# Side-chain swaps in a nanobody directed at a CMP/dCMP-type deaminase

The site studied here asked a binder to cover hydrophobic side chains on a helix and neighbouring strands while also satisfying the carboxylates, amides and backbone groups among them. It belongs to a CMP/dCMP-type deaminase domain-containing protein from the Terrabacteria group. All complexes were computed models, and all binding outcomes were predictions rather than measurements.

Target sequence: MDFQLLIDAAKQKLGFRQLSQFAEAGSVAAALATADGQIYTGICIDTSCSMGFCAEQAAAAQMITDGQQRVLQMVAINSAGEPIPPCGRCHEFISQLDPTNHNTQVMIAAGKIMTLEELLPVDWKASK

Starting nanobody: AVQLQASGGGFVQPGGSLRLSCAASGFRLKHRLIGWFRQAPGKEREFVSAILLIGDITYYADSVKGRFTISRDNSKNTVYLQMNSLRAEDTATYYCARLLPGFTSSNFDEDDADVWGQGTQVTVSS

Computed backbone of the complex, before any changes:
Amino acid sequence: MDFQLLIDAAKQKLGFRQLSQFAEAGSVAAALATADGQIYTGICIDTSCSMGFCAEQAAAAQMITDGQQRVLQMVAINSAGEPIPPCGRCHEFISQLDPTNHNTQVMIAAGKIMTLEELLPVDWKASK
Amino acid sequence: AVQLQASGGGFVQPGGSLRLSCAASGFRLKHRLIGWFRQAPGKEREFVSAILLIGDITYYADSVKGRFTISRDNSKNTVYLQMNSLRAEDTATYYCARLLPGFTSSNFDEDDADVWGQGTQVTVSS
């Protein structure tokens, strides 16, 4: 499955922006596709007192607001526009939204795709 | 019900213009990829243009690049295809479709669509 549409969408949102002396955004952008074919984008937000969140979470928040929870594909890109792995918080966050998200395809580098299950090799939720 | 409704076709002389509309109901276009395809008699349905509504990222087949412009009006939940400099080769039934993600513009085909509109006929002749 080709991630180029998602990378293109994330690139449209990418770009550092200073919001205030206490907050900045946009050095990482993300895009995700829902199982029913909708595409959402987000940018990272960094704040003093560590109250920010990752680009993937911002995209997912919009998806959830529209009543969707199943993620088919996800990618995040750095300031150079290159795919990067999501952080552990984002792995766990997406995995909790729906049991089928273990199958979410994640581009972790150019040309390298892994499922969320492969990225979470020991899942505390599986022992419940 | 999820529906797409294409309209705006007609008869036009070579060099003329038409604007096609694709109105969506039962879903919002905002986060979707919407495409136009066309089928001339005796030919396979072929990709024409697509737009990803988030970010207004547009795609065009080489045969229409520079002559056709895809756009949208989110307040009307509608996508438009402005067709300029029309040629006899543009004669076809035009269809709009909702496309699933996970392909490049060079790989857009009818198998990537999950919702189709009814066709609208465009005839370019002298």

Numbering is sequential along each chain rather than by an antibody scheme, and residues are the binder's unless assigned to the target. Each mutant was made from, and compared with, the best design so far, called the template.

In the starting CDR1, H31 hydrogen-bonded to the backbone of target I39, and R32 paired with target D36. From CDR2, L52 and I54 covered target I39, while I57 and Y59 lay along the helix. CDR3 placed P101 against target G37 and I39.

## 1. I57H

The CDR2 swap I57H was predicted to be deleterious. Isoleucine had rested on target D8, A9 and Q12, whereas the mutant could not be placed reliably. A polar ring may suit this helical surface less well than an aliphatic group.

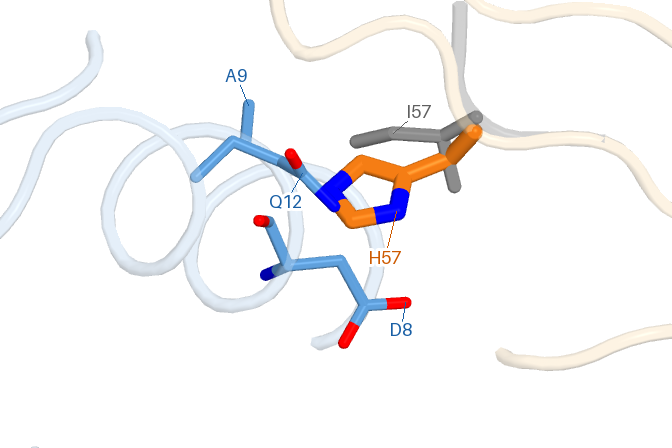
I57H overlaid on the template's pose, with the old side chain gray, the new one orange and target D8, A9 and Q12 blue. Throughout, dashed lines are the polar contacts of just the one model drawn; only those that persist from model to model count as bonds in the text.

## 2. L52F

L52F, also in CDR2, was expected to hurt. Leucine had contacted target I39, and phenylalanine left the binding geometry uncertain, perhaps because its rigid ring needed more room.

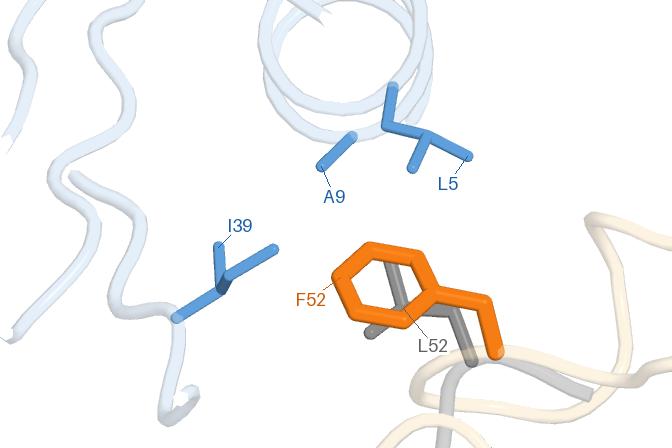
L52F beside target L5, A9 and I39.

## 3. G102L

With G102L in CDR3, the modelled interaction got stronger, and the mutant became the template. Glycine had only grazed target M1, D2 and Q73, but leucine settled against target A33 and L72, plausibly burying nonpolar surface. Elsewhere, R28 gained a salt bridge to target D66.

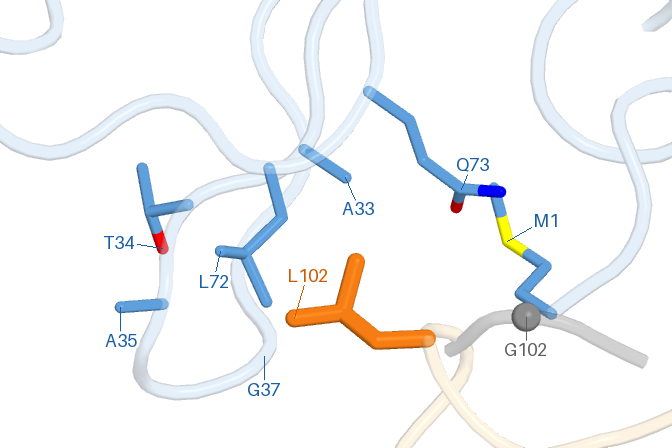
G102L near target A33, L72 and Q73, with the old binder overlaid on the new pose.

## 4. G55A+S106T

G55A+S106T was predicted to be beneficial and was carried forward. In CDR2, G55 had scarcely reached target Q12, whereas alanine met both A9 and Q12 on that helix. Neighbouring I54 gained a backbone hydrogen bond to target K13. Neither residue at CDR3 position 106 made a lasting contact, although the swaps were not separated and either could have contributed.

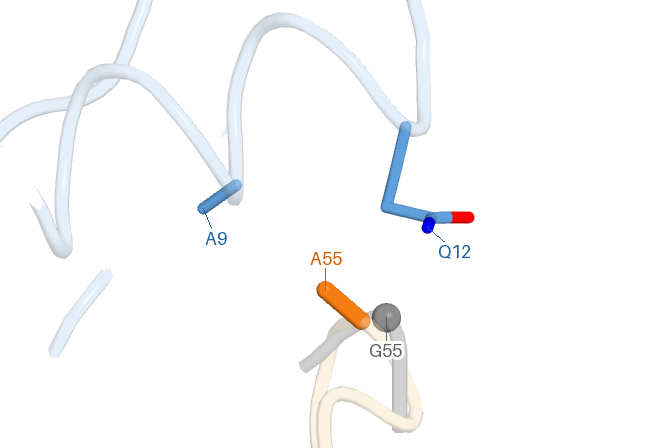
G55A beside target A9 and Q12.

## 5. H31L+P101I

H31L+P101I was expected to be a much weaker binder. No reliable complex emerged. H31 had lain against target Q38 and Y40 and bonded to the backbone of target I39, which a leucine side chain cannot do. P101 had covered target G37 and I39. Either loss could have been responsible.

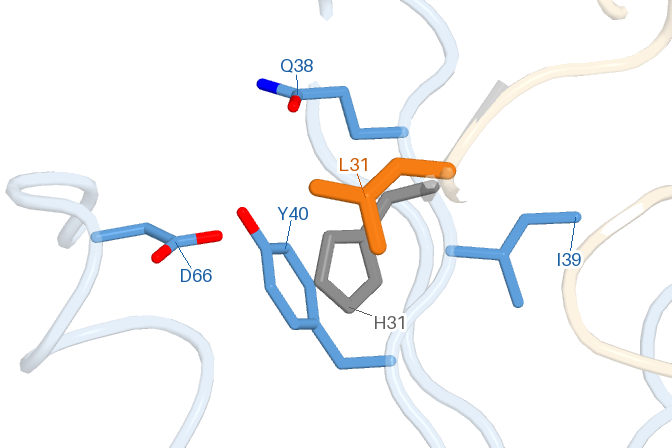
H31L with target Q38, I39 and Y40.

## 6. R32T+L52E

R32T+L52E was predicted to be strongly deleterious, and its placement was unresolved. R32 had formed a salt bridge with target D36 and a hydrogen bond to its backbone, while L52 had touched target L5 and I39. Removing the charge pair, putting a carboxylate on hydrophobic surface, or both may explain the result.

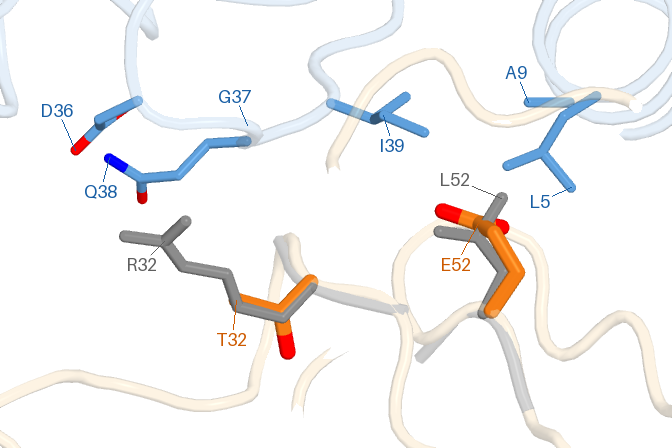
R32T+L52E overlaid on the template's pose, near target L5, D36 and I39.

## 7. P101N+L102I

The modelled interaction got weaker with P101N+L102I. Asparagine kept neither of proline's contacts with target G37 and I39. Residue 102 moved from target L72 and Q73 to target L5 and I39, suggesting that CDR3 had rearranged.

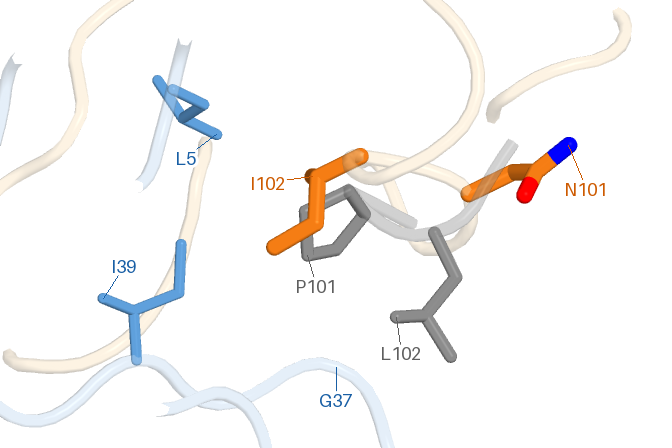
P101N+L102I near target L5, G37 and I39, with the old binder overlaid on the new pose.

## 8. R32P+L33G

The CDR1 pair R32P+L33G was expected to hurt greatly, and gave no dependable pose. It removed arginine's hold on target D36 and Q38, along with leucine's glancing contact with target L5. Adjacent proline and glycine may also have altered the loop's shape.

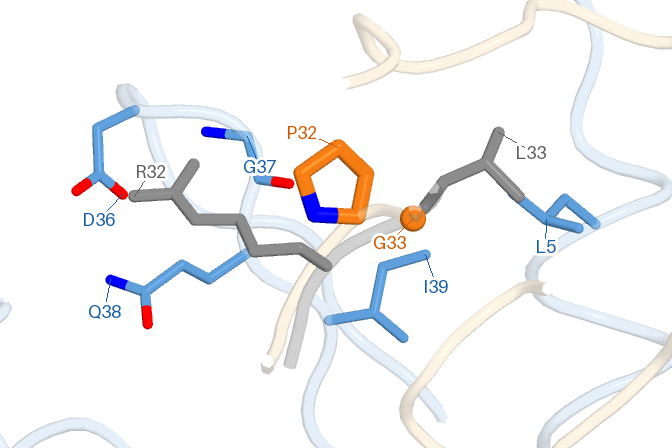
R32P+L33G overlaid on the template's pose, near target L5, D36 and Q38.

## 9. H31W

H31W was far inferior by the score. Histidine had combined packing and hydrogen bonding along target Q38 to Y40, but the mutant found no convincing position. As leucine had also fared badly, albeit in a double swap, this spot may need a side chain both compact and polar.

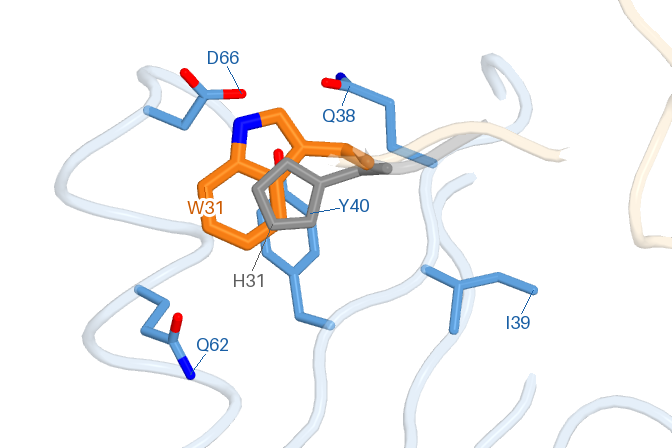
H31W with target Q38, I39, Y40, Q62 and D66.

## 10. I54V+I57V

I54V+I57V was expected to be a much stronger binder and became the template. V54 kept the backbone hydrogen bond to target K13. V57 stayed on target D8 and Q12 but no longer reached A9, while T106 gained contact with target Q4. Shorter side chains may have seated CDR2 better, though these modest differences did not explain so large a gain.

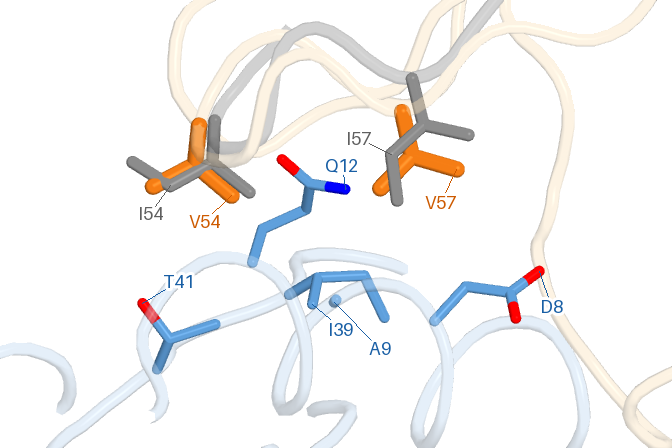
I54V+I57V with target D8, A9, Q12, I39 and T41.

## 11. V57Y

With V57Y, the modelled interaction got much weaker. Tyrosine touched target D8 and Q12 as valine had, and L52, V54 and F108 even gained contacts. The contacts therefore offered no explanation, but the result echoed I57H in suggesting that rings fit poorly here.

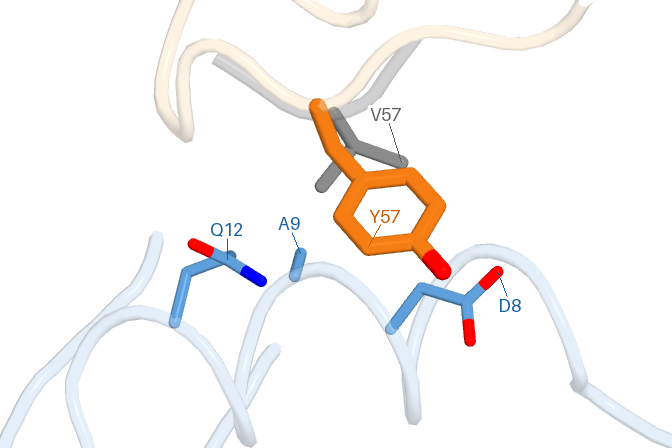
V57Y against target D8, A9 and Q12.

## 12. L100N

L100N in CDR3 was expected to help and was kept. Leucine had merely brushed target D36 and G37, and asparagine made no persistent contact, so the benefit was probably indirect. F103 gained a backbone hydrogen bond to target Q73, V54 reached target I39 and V57 reached target A9, while A55 lost target Q12.

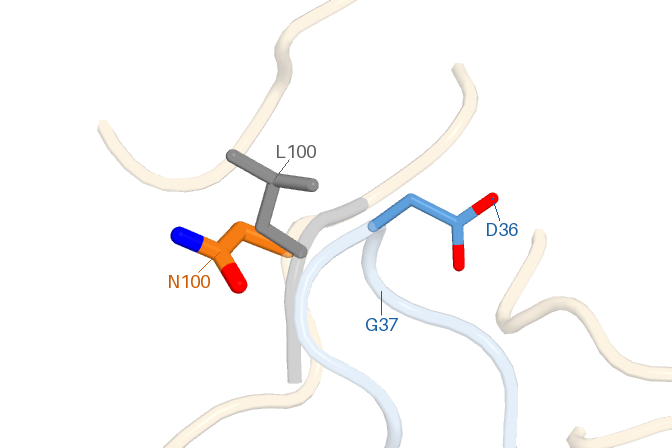
L100N near target D36 and G37.

## 13. R32S+L33K

R32S+L33K was predicted to be highly deleterious. The complex could not be modelled with confidence. Serine could not reproduce arginine's salt bridge to target D36, and lysine put a charge where leucine had rested on target L5. Their separate effects remained unknown.

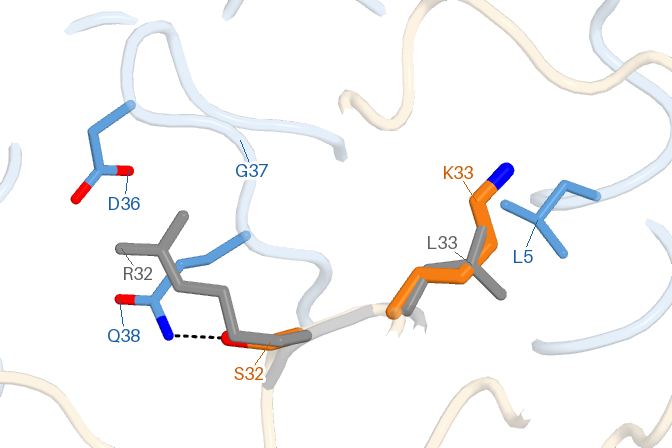
R32S+L33K with target L5, D36 and Q38.

## 14. T106Y

T106Y was inferior to the template by the score. Threonine had contacted target Q4 and L5; tyrosine kept the former and hydrogen-bonded to target D8. Despite gains at A55 and L102, both L33 and L52 lost target L5, and V57 lost target A9. The new bond apparently did not repay the lost nonpolar packing.

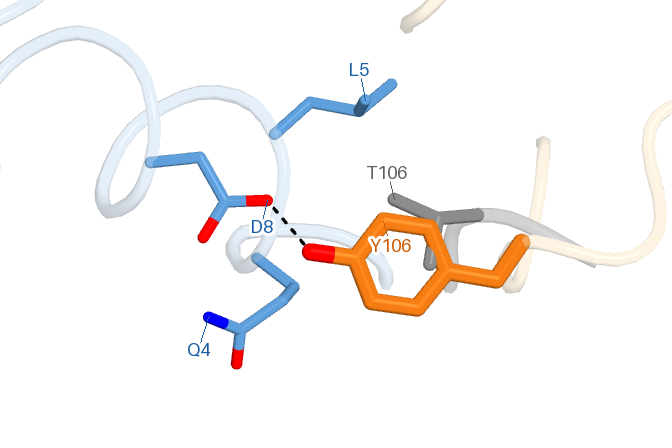
T106Y beside target Q4, L5 and D8.

## 15. P101F+T106I

A much weaker binder was expected from P101F+T106I. Phenylalanine kept target I39 and exchanged target G37 for L5 and A33, while residue 106 lost target L5. F103 also lost target Q73 and Q105, including its hydrogen bond, suggesting that added bulk displaced part of CDR3.

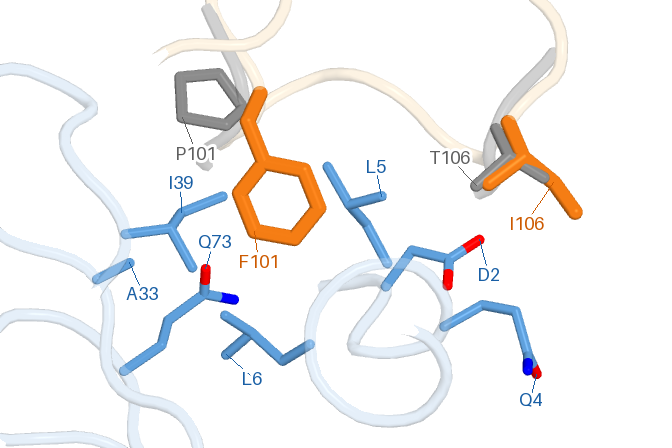
P101F+T106I with target Q4, L5, A33, I39 and Q73.

## 16. R28T

R28T in CDR1 was predicted to be neutral and was not adopted. Neither residue held a stable target contact, so the salt bridge to target D66 seen earlier appeared dispensable. V57 lost target Q12 without evident cost.

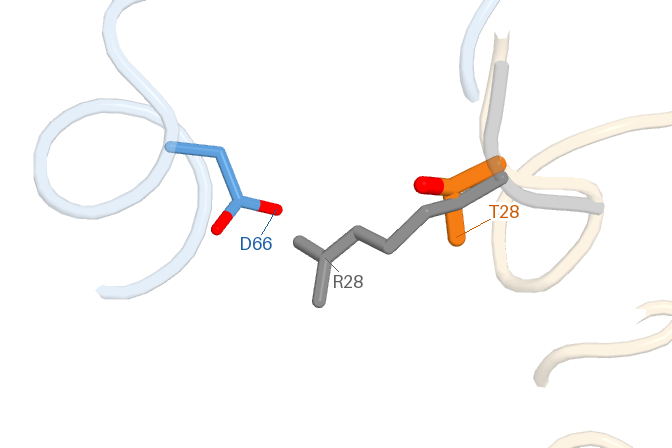
R28T near target D66.

## 17. A55T+L102Q

A55T+L102Q was expected to hurt substantially. Threonine extended alanine's contact with target A9 to Q12 and K13, but glutamine abandoned target A33 and L72 and only skimmed target M1. The binder shifted, and although L52 and N100 found new contacts, L33 and L52 left target L5 and V54 lost its bond to target K13. Bulk at 55, polarity at 102 or both may have caused this.

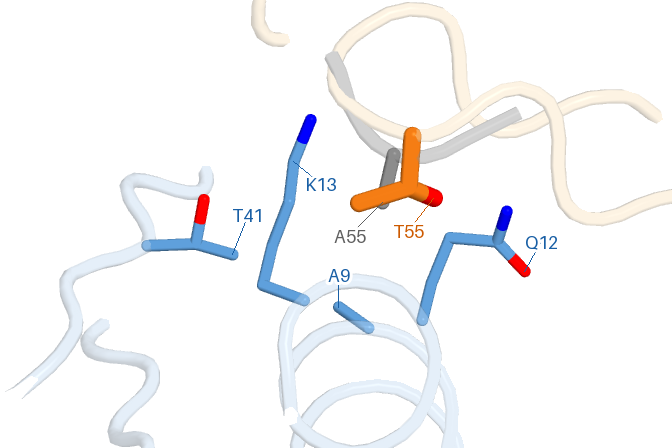
A55T with target A9, Q12, K13 and T41.

## The final design and what the predictions favored

The best design was mutant 12, which carried I54V+G55A+I57V+L100N+G102L+S106T. It had a confidently modelled interface and was expected to be a much stronger binder than the starting nanobody.

Final sequence: AVQLQASGGGFVQPGGSLRLSCAASGFRLKHRLIGWFRQAPGKEREFVSAILLVADVTYYADSVKGRFTISRDNSKNTVYLQMNSLRAEDTATYYCARLNPLFTSTNFDEDDADVWGQGTQVTVSS

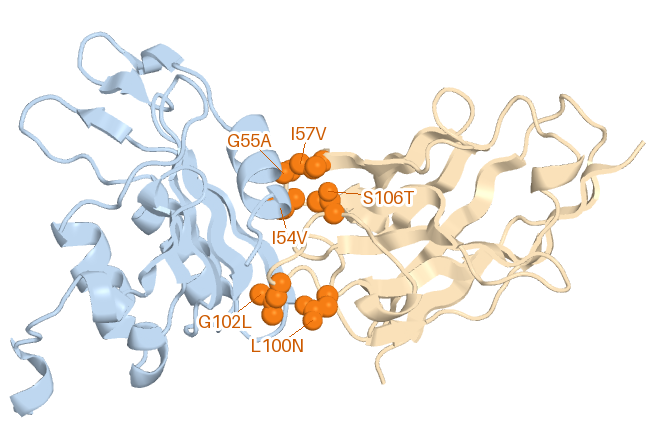
The final complex, with the target pale blue, the binder pale orange and side chains that differ from the start as orange spheres.

The predictions favored polar anchors in CDR1: H31 bonded to the backbone of target I39, and R32 paired with target D36, although R32 was only ever replaced in double swaps. Beside them, L33, L52, Y59 and P101 gave largely nonpolar cover to the patch formed by target L5 and I39.

In CDR2, the models preferred small aliphatic residues, namely valine at 54 and 57 and alanine at 55, each introduced as part of a pair. In CDR3, they favored leucine at 102 against target A33 and L72, asparagine over leucine at 100, and threonine over tyrosine at 106, with F103 lying against target Q73.

They disfavored rings at 52 and 57, tryptophan at 31, and combinations that removed R32 or P101 or put charged or polar groups on the hydrophobic patches. New contacts from larger side chains were no guarantee of better predicted binding, especially when existing packing was lost.